The binder in this study covers a patch where a helix meets the strands beside it, with greasy leucine and isoleucine side chains in the middle and charged and polar ones around the rim. The target is a DUF2188 domain-containing protein from an unclassified Rhodanobacter, and the binder is an antibody Fv. All structures and outcomes here are computed, so every verdict on binding is a prediction, not a measurement.

Target: MSVVFTIKEESNGLWGVYRDCELLIKQLTAAAAIKDGRELARLIHGQSGEAVTVALETPYSSILLARYAKPAPMLKLVAA

Starting Fv: VH: QVQLVESGGGLVKPGGSLRLSCVSSGFKVNHYDMSWVRQAPGGGLEWVANIKANRNKKYYVDSVKGRFTSSRDNTKNSLFLQLNSLRAEDTGIYYCTRQILSIANWGQGTLVTVSS VL: DVVLTQSPLSLPVILGQPASISCRSSQSLVDDEGDTYLNWFQQRPGQSPRRLIYKISRRDSGVPERFSGSGSGTDFTLEISRVEAEDVGIYYCMQDLEFPYTFGQGTKVEIK

The predicted pose of the binder on its target:
Amino acid sequence: MSVVFTIKEESNGLWGVYRDCELLIKQLTAAAAIKDGRELARLIHGQSGEAVTVALETPYSSILLARYAKPAPMLKLVAA
Amino acid sequence: QVQLVESGGGLVKPGGSLRLSCVSSGFKVNHYDMSWVRQAPGGGLEWVANIKANRNKKYYVDSVKGRFTSSRDNTKNSLFLQLNSLRAEDTGIYYCTRQILSIANWGQGTLVTVSS
Amino acid sequence: DVVLTQSPLSLPVILGQPASISCRSSQSLVDDEGDTYLNWFQQRPGQSPRRLIYKISRRDSGVPERFSGSGSGTDFTLEISRVEAEDVGIYYCMQDLEFPYTFGQGTKVEIK
Repeated sequence: MSVVFTIKEESNGLWGVYRDCELLIKQLTAAAAIKDGRELARLIHGQSGEAVTVALETPYSSILLARYAKPAPMLKLVAA
Repeated sequence: QVQLVESGGGLVKPGGSLRLSCVSSGFKVNHYDMSWVRQAPGGGLEWVANIKANRNKKYYVDSVKGRFTSSRDNTKNSLFLQLNSLRAEDTGIYYCTRQILSIANWGQGTLVTVSS
Repeated sequence: DVVLTQSPLSLPVILGQPASISCRSSQSLVDDEGDTYLNWFQQRPGQSPRRLIYKISRRDSGVPERFSGSGSGTDFTLEISRVEAEDVGIYYCMQDLEFPYTFGQGTKVEIK
């Protein structure tokens, strides 16, 4: 179970922040969208420990901006 | 799109109880921190309670600790606030809110009146 | 608890002119990462509050560019560059650095 934040241009140089398929914040500069998306990802990971990624979507590619992995030792002990 | 609809307000005598509901749509209620905020008749806003995403961790303003209980039912995509031992100063409009970095989305509110 | 003090509490404005609302915090709103947790809300008559600005200066979706926020540490300002008739209402600052979250008293904006 992982959470994906996506930062992508909506139109006219204005950017949005998505959590999975939901648009959360729009009409941002690219810099603000990247900063907000990374902060949301950090908060969700810190609260739940779930794996979280942040990607910048361009017409040509998806650029990984951040990844927060699950804490492997804790999951291993709990699952046992 | 995103919608928060509060209900369960009403007129109640001091010492009485009410259960407020917030039915949410357009997002999963357990994915976000959620808060209750109330507005007194004079207009002032007061944060009342918070429930953290994917947890049962809850926080309350001191004036309601021990009297109010927040909870979440993920199968109904709903948030609840149980109001017990109500006092006149609890009178106000109660808003359900969703947090996106800070309090972002607000419902329309439900009126709670505590009067003899 | 963090106390937020708004000034003025009543603000008569002239259409087309700038307006400014101050919010002062009893303690710093900056966290260990350098982020500042000061937000602004607008409540139009008969409506629920609406978020205008978060993190001092970040404009929420759909908020007109005439709204801007600034400040640092303990002193914050909301500015409306050219007041329009739809800007009538009550404006609140709010901090969410620590529980309990707290609001300023509100500033009522009215057209002269």

H: and L: mark the binder's heavy and light chains, and target residues have no prefix. Numbering runs sequentially along each chain, not by an antibody scheme.

At the start, H:I100 and H:L101 in CDR-H3 together cover L24, I25, L40 and the neighboring helix surface. CDR-H1 lies by R19, E22 and Q47, while the light chain faces the acidic D36 and E39. Each mutant is made from, and compared with, the best design so far, called the template.

## Mutant 1: a longer acid

What does H:D33→E do in CDR-H1?

Result: The mutant ranks far better and becomes the template. Both acids hydrogen-bond to Q47, but glutamate is one carbon longer. H:K52 and the backbone of H:A53 now engage Q47 too, and L:D31 gains a salt bridge to R42, while L:R58 and L:S61 each give up a contact. The extra reach may let the heavy chain settle more comfortably around Q47.

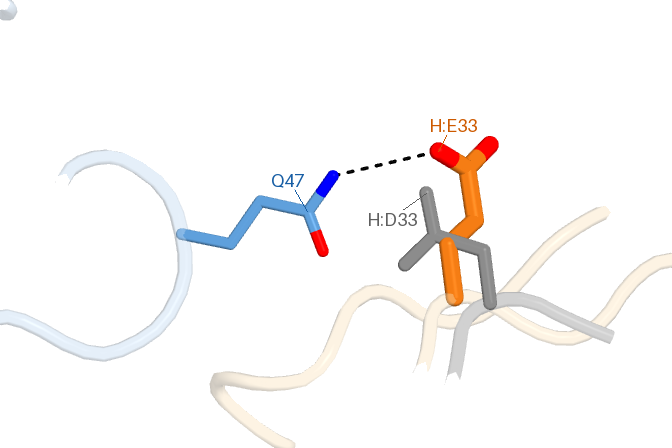
H:D33→E beside Q47, with the old side chain in gray, the new one in orange and the target in blue. Dashes in these pictures mark polar contacts in a single prediction; the text goes by what most predictions agree on, which may be fewer bonds.

## Mutant 2: serine to isoleucine

How does L:S61→I fare in CDR-L2?

Result: It is expected to be a weaker binder and is dropped. Serine lies against the loop residues K26 and Q27, whereas isoleucine keeps only K26. A branched, greasy side chain probably suits this polar loop poorly.

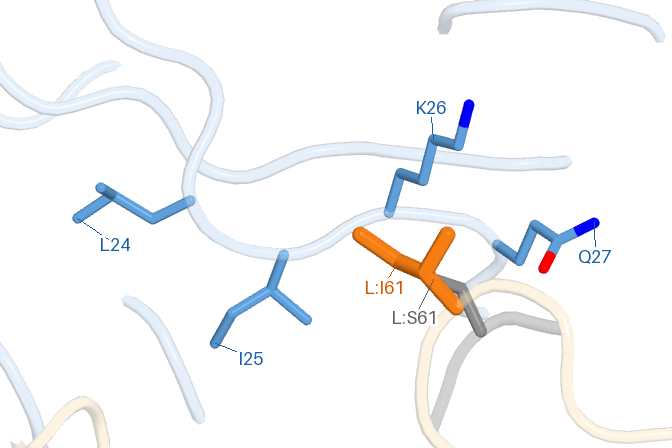
L:S61→I with L24, I25, K26 and Q27.

## Mutant 3: a larger ring

What happens with H:Y32→W in CDR-H1?

Result: This one ranks better and takes over as the template. Tyrosine rests on R19 and L24 and hydrogen-bonds to E22. Tryptophan gives up that bond but extends to L40 and I44, spanning strand and helix. The added hydrophobic burial seems to outweigh the lost polar contact.

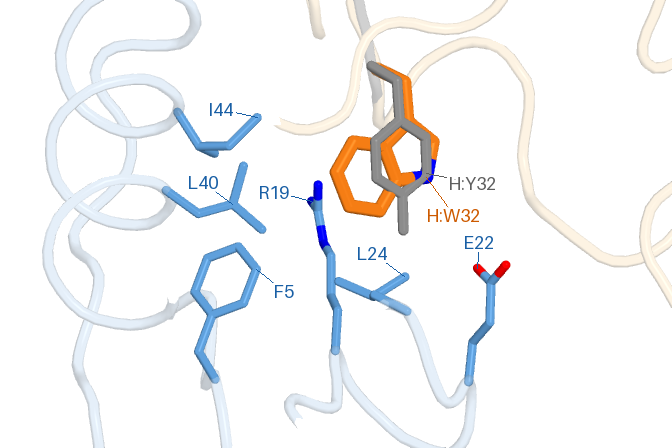
H:Y32→W among F5, R19, E22, L24, L40 and I44.

## Mutant 4: arginine to alanine

Does H:R55→A in CDR-H2 make a difference?

Result: The ranking is essentially unchanged, and the template stays. Arginine leans on S48 and hydrogen-bonds to its backbone, while alanine only grazes Q47. Either the arginine contributes little, or a new contact between H:A53 and Q47 compensates.

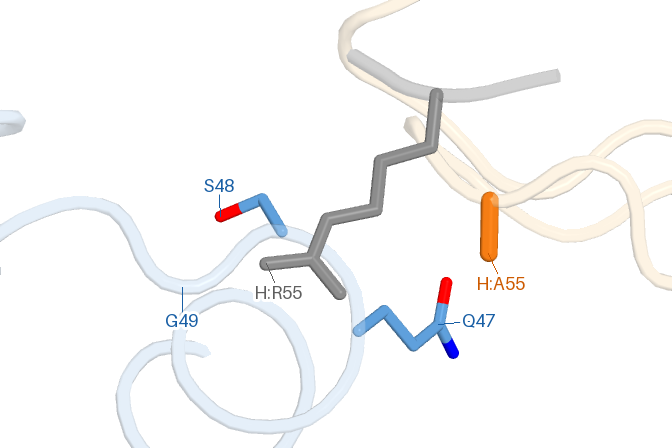
H:R55→A near Q47, S48 and G49.

## Mutant 5: changes in both chains

What comes of H:W32→Y + H:E33→L + H:N54→G + L:Y37→W?

Result: The combination ranks worse and is set aside. Back as tyrosine, H:32 no longer reaches L40 and I44. Leucine at H:33 touches Q47 but cannot hydrogen-bond to it, and glycine at H:54 all but loses S48. L:W37 does gain contact with E39 and L43. Undoing earlier gains is a plausible cause, though no substitution is isolated here.

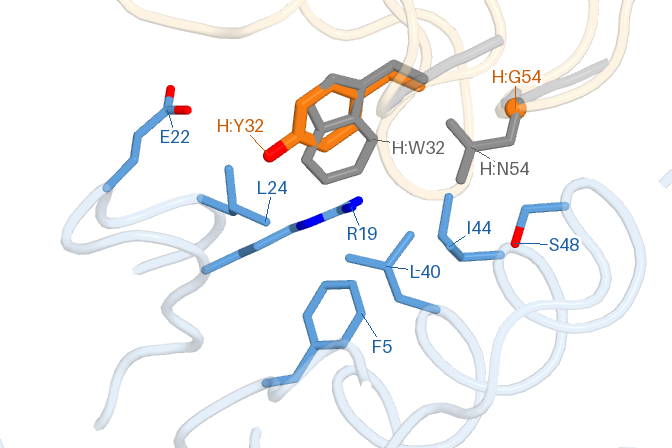
H:W32→Y and H:N54→G with F5, R19, E22, L24, L40, I44 and S48.

## Mutant 6: arginine to lysine

What about H:R55→K, which keeps the positive charge?

Result: Predicted binding stays about level, so arginine remains. Lysine loses the hold on S48 and finds no lasting partner. Together with the alanine mutant, this suggests that little depends on this side chain.

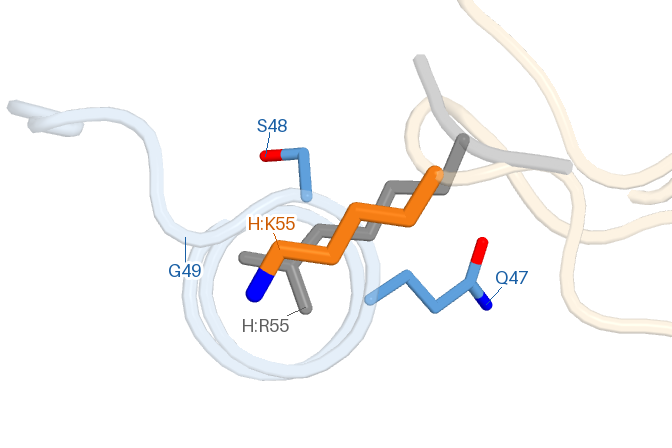
H:R55→K near Q47, S48 and G49.

## Mutant 7: adding and removing bulk

How does H:G26→W + H:K52→S + H:R55→K + L:Y37→G compare?

Result: A far weaker binder is expected, and nothing is kept. H:S52 loses the contact with Q47, L:G37 falls out of reach of the helix, and H:W26 and H:K55 merely brush the target. The whole pose shifts, parting H:W32 from L40 and H:I100 from L24. Since H:R55→K was neutral alone, suspicion falls on the other substitutions or their combination.

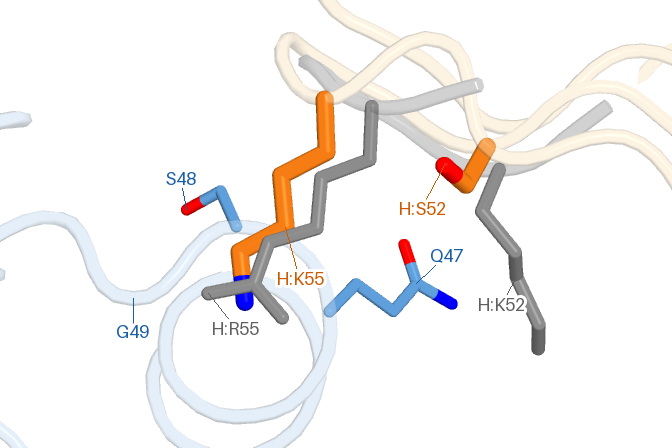
H:R55→K and H:K52→S near Q47, S48 and G49.

## Mutant 8: lysine to histidine

What is the effect of H:K52→H in CDR-H2?

Result: It ranks better, giving a new template. Both side chains lie against Q47, but a compact ring may fit the glutamine more snugly than a flexible, charged lysine. Nearby, H:W32 picks up F5 and H:N54 hydrogen-bonds to the S48 backbone, although L:R58 loses a salt bridge to E39.

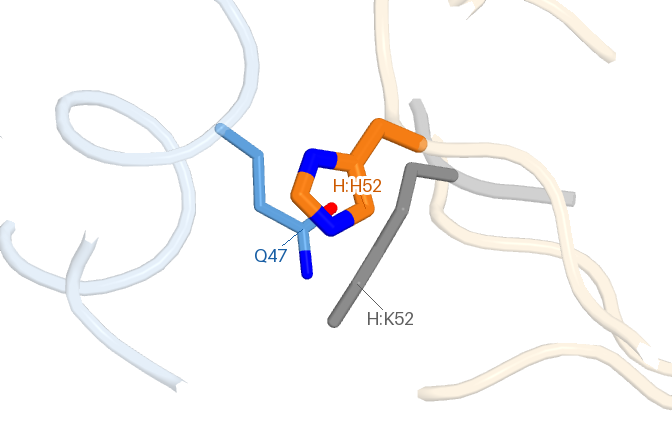
H:K52→H beside Q47.

## Mutant 9: several loops at once

Where does H:H31→G + H:R55→H + H:Q99→K + L:S61→G land?

Result: The set is expected to be a stronger binder and is carried forward whole. H:G31 keeps the backbone hydrogen bond to R19 but sheds the side-chain contact. H:H55 and L:G61 only skim the target, and H:99 has no steady contact before or after. H:N54 trades its hydrogen bond to S48 for one to E50, and the light chain loses contacts with R42. These contacts do not explain the gain, and no single substitution can claim it.

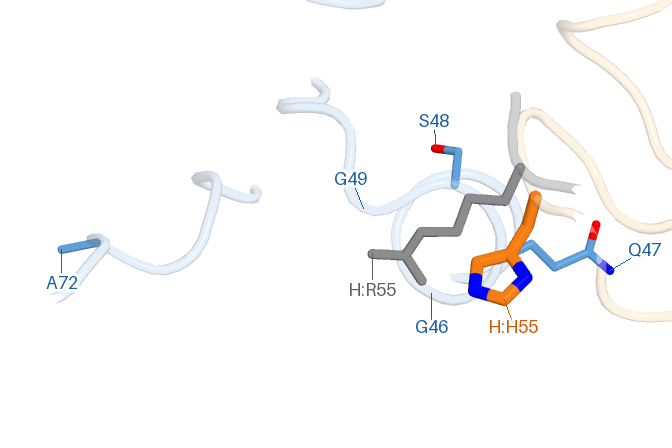
H:R55→H with G46, Q47, S48, G49 and A72.

## Mutant 10: removing a charge

Does L:D35→A in CDR-L1 matter?

Result: It ranks about the same and is not adopted. Aspartate forms a salt bridge with K35 but also sits near the like-charged E39. Alanine removes both the attraction and the repulsion, which may roughly cancel.

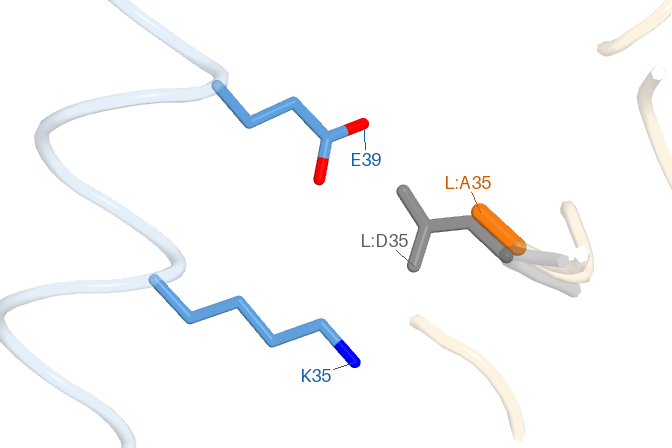
L:D35→A near K35 and E39.

## Mutant 11: leucine to tyrosine

What follows from H:L101→Y in CDR-H3?

Result: The mutant ranks far worse, so leucine stays. Tyrosine keeps D36, E39 and L40, adds I25 and L43, and hydrogen-bonds to the D36 backbone. Its neighbors lose out, however: L:Y37 drops its hydrogen bond to E39, L:Y54 no longer nestles against D36, and L:R58 leaves L28. The ring probably crowds the space along the helix, so more contacts need not mean a better fit.

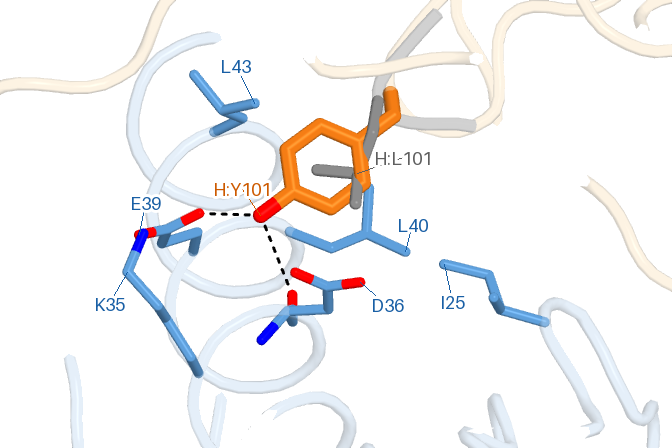
H:L101→Y among I25, K35, D36, E39, L40 and L43.

## Mutant 12: glycine to leucine

How does CDR-H1 respond to H:G31→L?

Result: Weaker binding is predicted, and glycine is retained. Leucine preserves the backbone hydrogen bond to R19 and adds side-chain contact with it. The contacts offer no clear reason for the decline, though the loop may prefer glycine's flexibility.

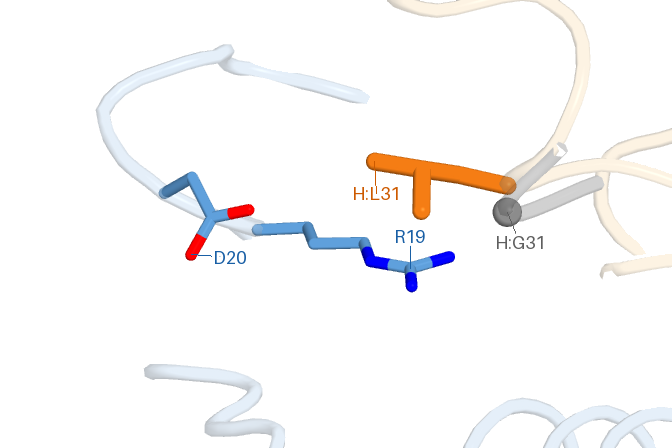
H:G31→L near R19 and D20.

## Mutant 13: one base for another

What does H:R98→K do at the base of CDR-H3?

Result: It ranks worse, leaving the template as it is. Both residues form a salt bridge with E22. Arginine's flat guanidinium group may meet the carboxylate with better geometry, but the contacts alone do not show this.

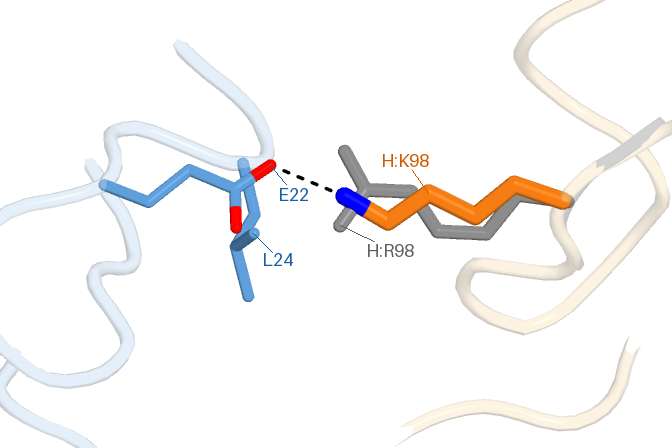
H:R98→K with E22 and L24.

## Mutant 14: isoleucine to methionine

How does H:I100→M perform in CDR-H3?

Result: This is expected to be a far weaker binder and is discarded. Isoleucine sits against L24 and I25. Methionine keeps L24 but swaps I25 for L40, which H:W32 then loses. Shape appears to matter as well as greasiness, with the longer chain perhaps intruding on the tryptophan's space.

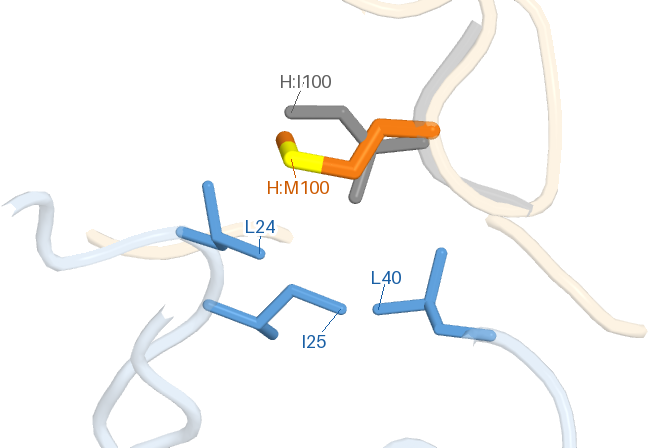
H:I100→M among L24, I25 and L40.

## Mutant 15: a smaller ring

What happens with L:Y54→H in the light-chain framework?

Result: The design ranks worse, and tyrosine is kept. Histidine still hydrogen-bonds to D36 but lacks tyrosine's close fit against I25 and D36. L:R58 also slips away from L28 and A32. The hydrogen bond seems to be only part of tyrosine's job.

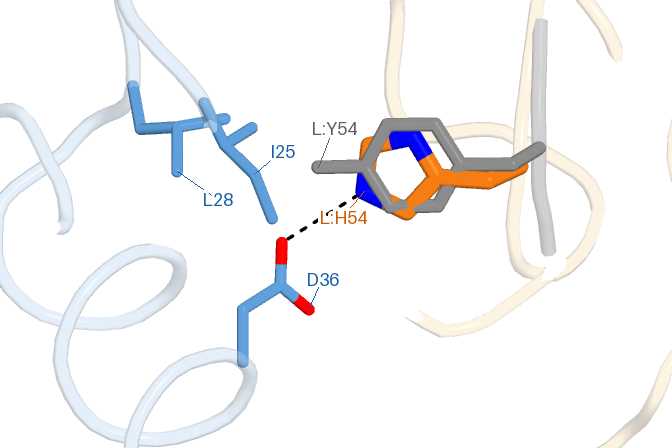
L:Y54→H with I25, L28 and D36.

## Mutant 16: isoleucine to arginine

What about H:I100→R?

Result: It ranks far worse and is not carried forward. Arginine touches L24 and hydrogen-bonds to its backbone, but gives up I25. As with methionine, H:W32 loses L40. A long side chain again seems to disturb the fit, this time also bringing a charge into a hydrophobic patch.

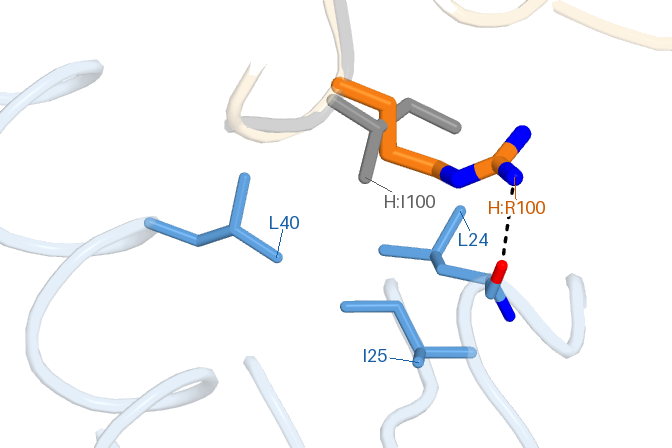
H:I100→R among L24, I25 and L40.

## The overall best

Mutant 9 is the best design. It ranks far better than the start, and its modelled interface is a confident one. It carries H:H31→G + H:Y32→W + H:D33→E + H:K52→H + H:R55→H + H:Q99→K + L:S61→G.

Final Fv: VH: QVQLVESGGGLVKPGGSLRLSCVSSGFKVNGWEMSWVRQAPGGGLEWVANIHANHNKKYYVDSVKGRFTSSRDNTKNSLFLQLNSLRAEDTGIYYCTRKILSIANWGQGTLVTVSS VL: DVVLTQSPLSLPVILGQPASISCRSSQSLVDDEGDTYLNWFQQRPGQSPRRLIYKISRRDGGVPERFSGSGSGTDFTLEISRVEAEDVGIYYCMQDLEFPYTFGQGTKVEIK

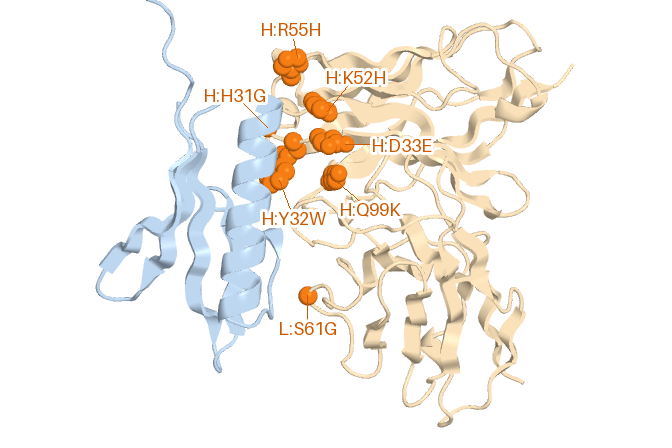
The final complex, with the target in pale blue, the binder in pale orange and side chains that differ from the start as orange spheres.

## What this target wants

The predictions favor a closely fitted hydrophobic center: tryptophan at H:32 spanning L24, L40 and I44, branched isoleucine at H:100 on L24 and I25, and leucine at H:101 against the helix. Around it, they favor glutamate at H:33 and histidine at H:52 for Q47, arginine at H:98 for E22, and tyrosine at L:54 for I25 and D36. L:K55 and L:R58 meet the helix's acidic residues with positive charge, though neither was varied.

H:55 and L:35 look tolerant of the substitutions tried. The predictions argue against long side chains at H:100, a bulky ring at H:101, and greasy replacements at H:31 and L:61. Above all, they disfavor gaining a contact at the expense of the neighboring residues' fit.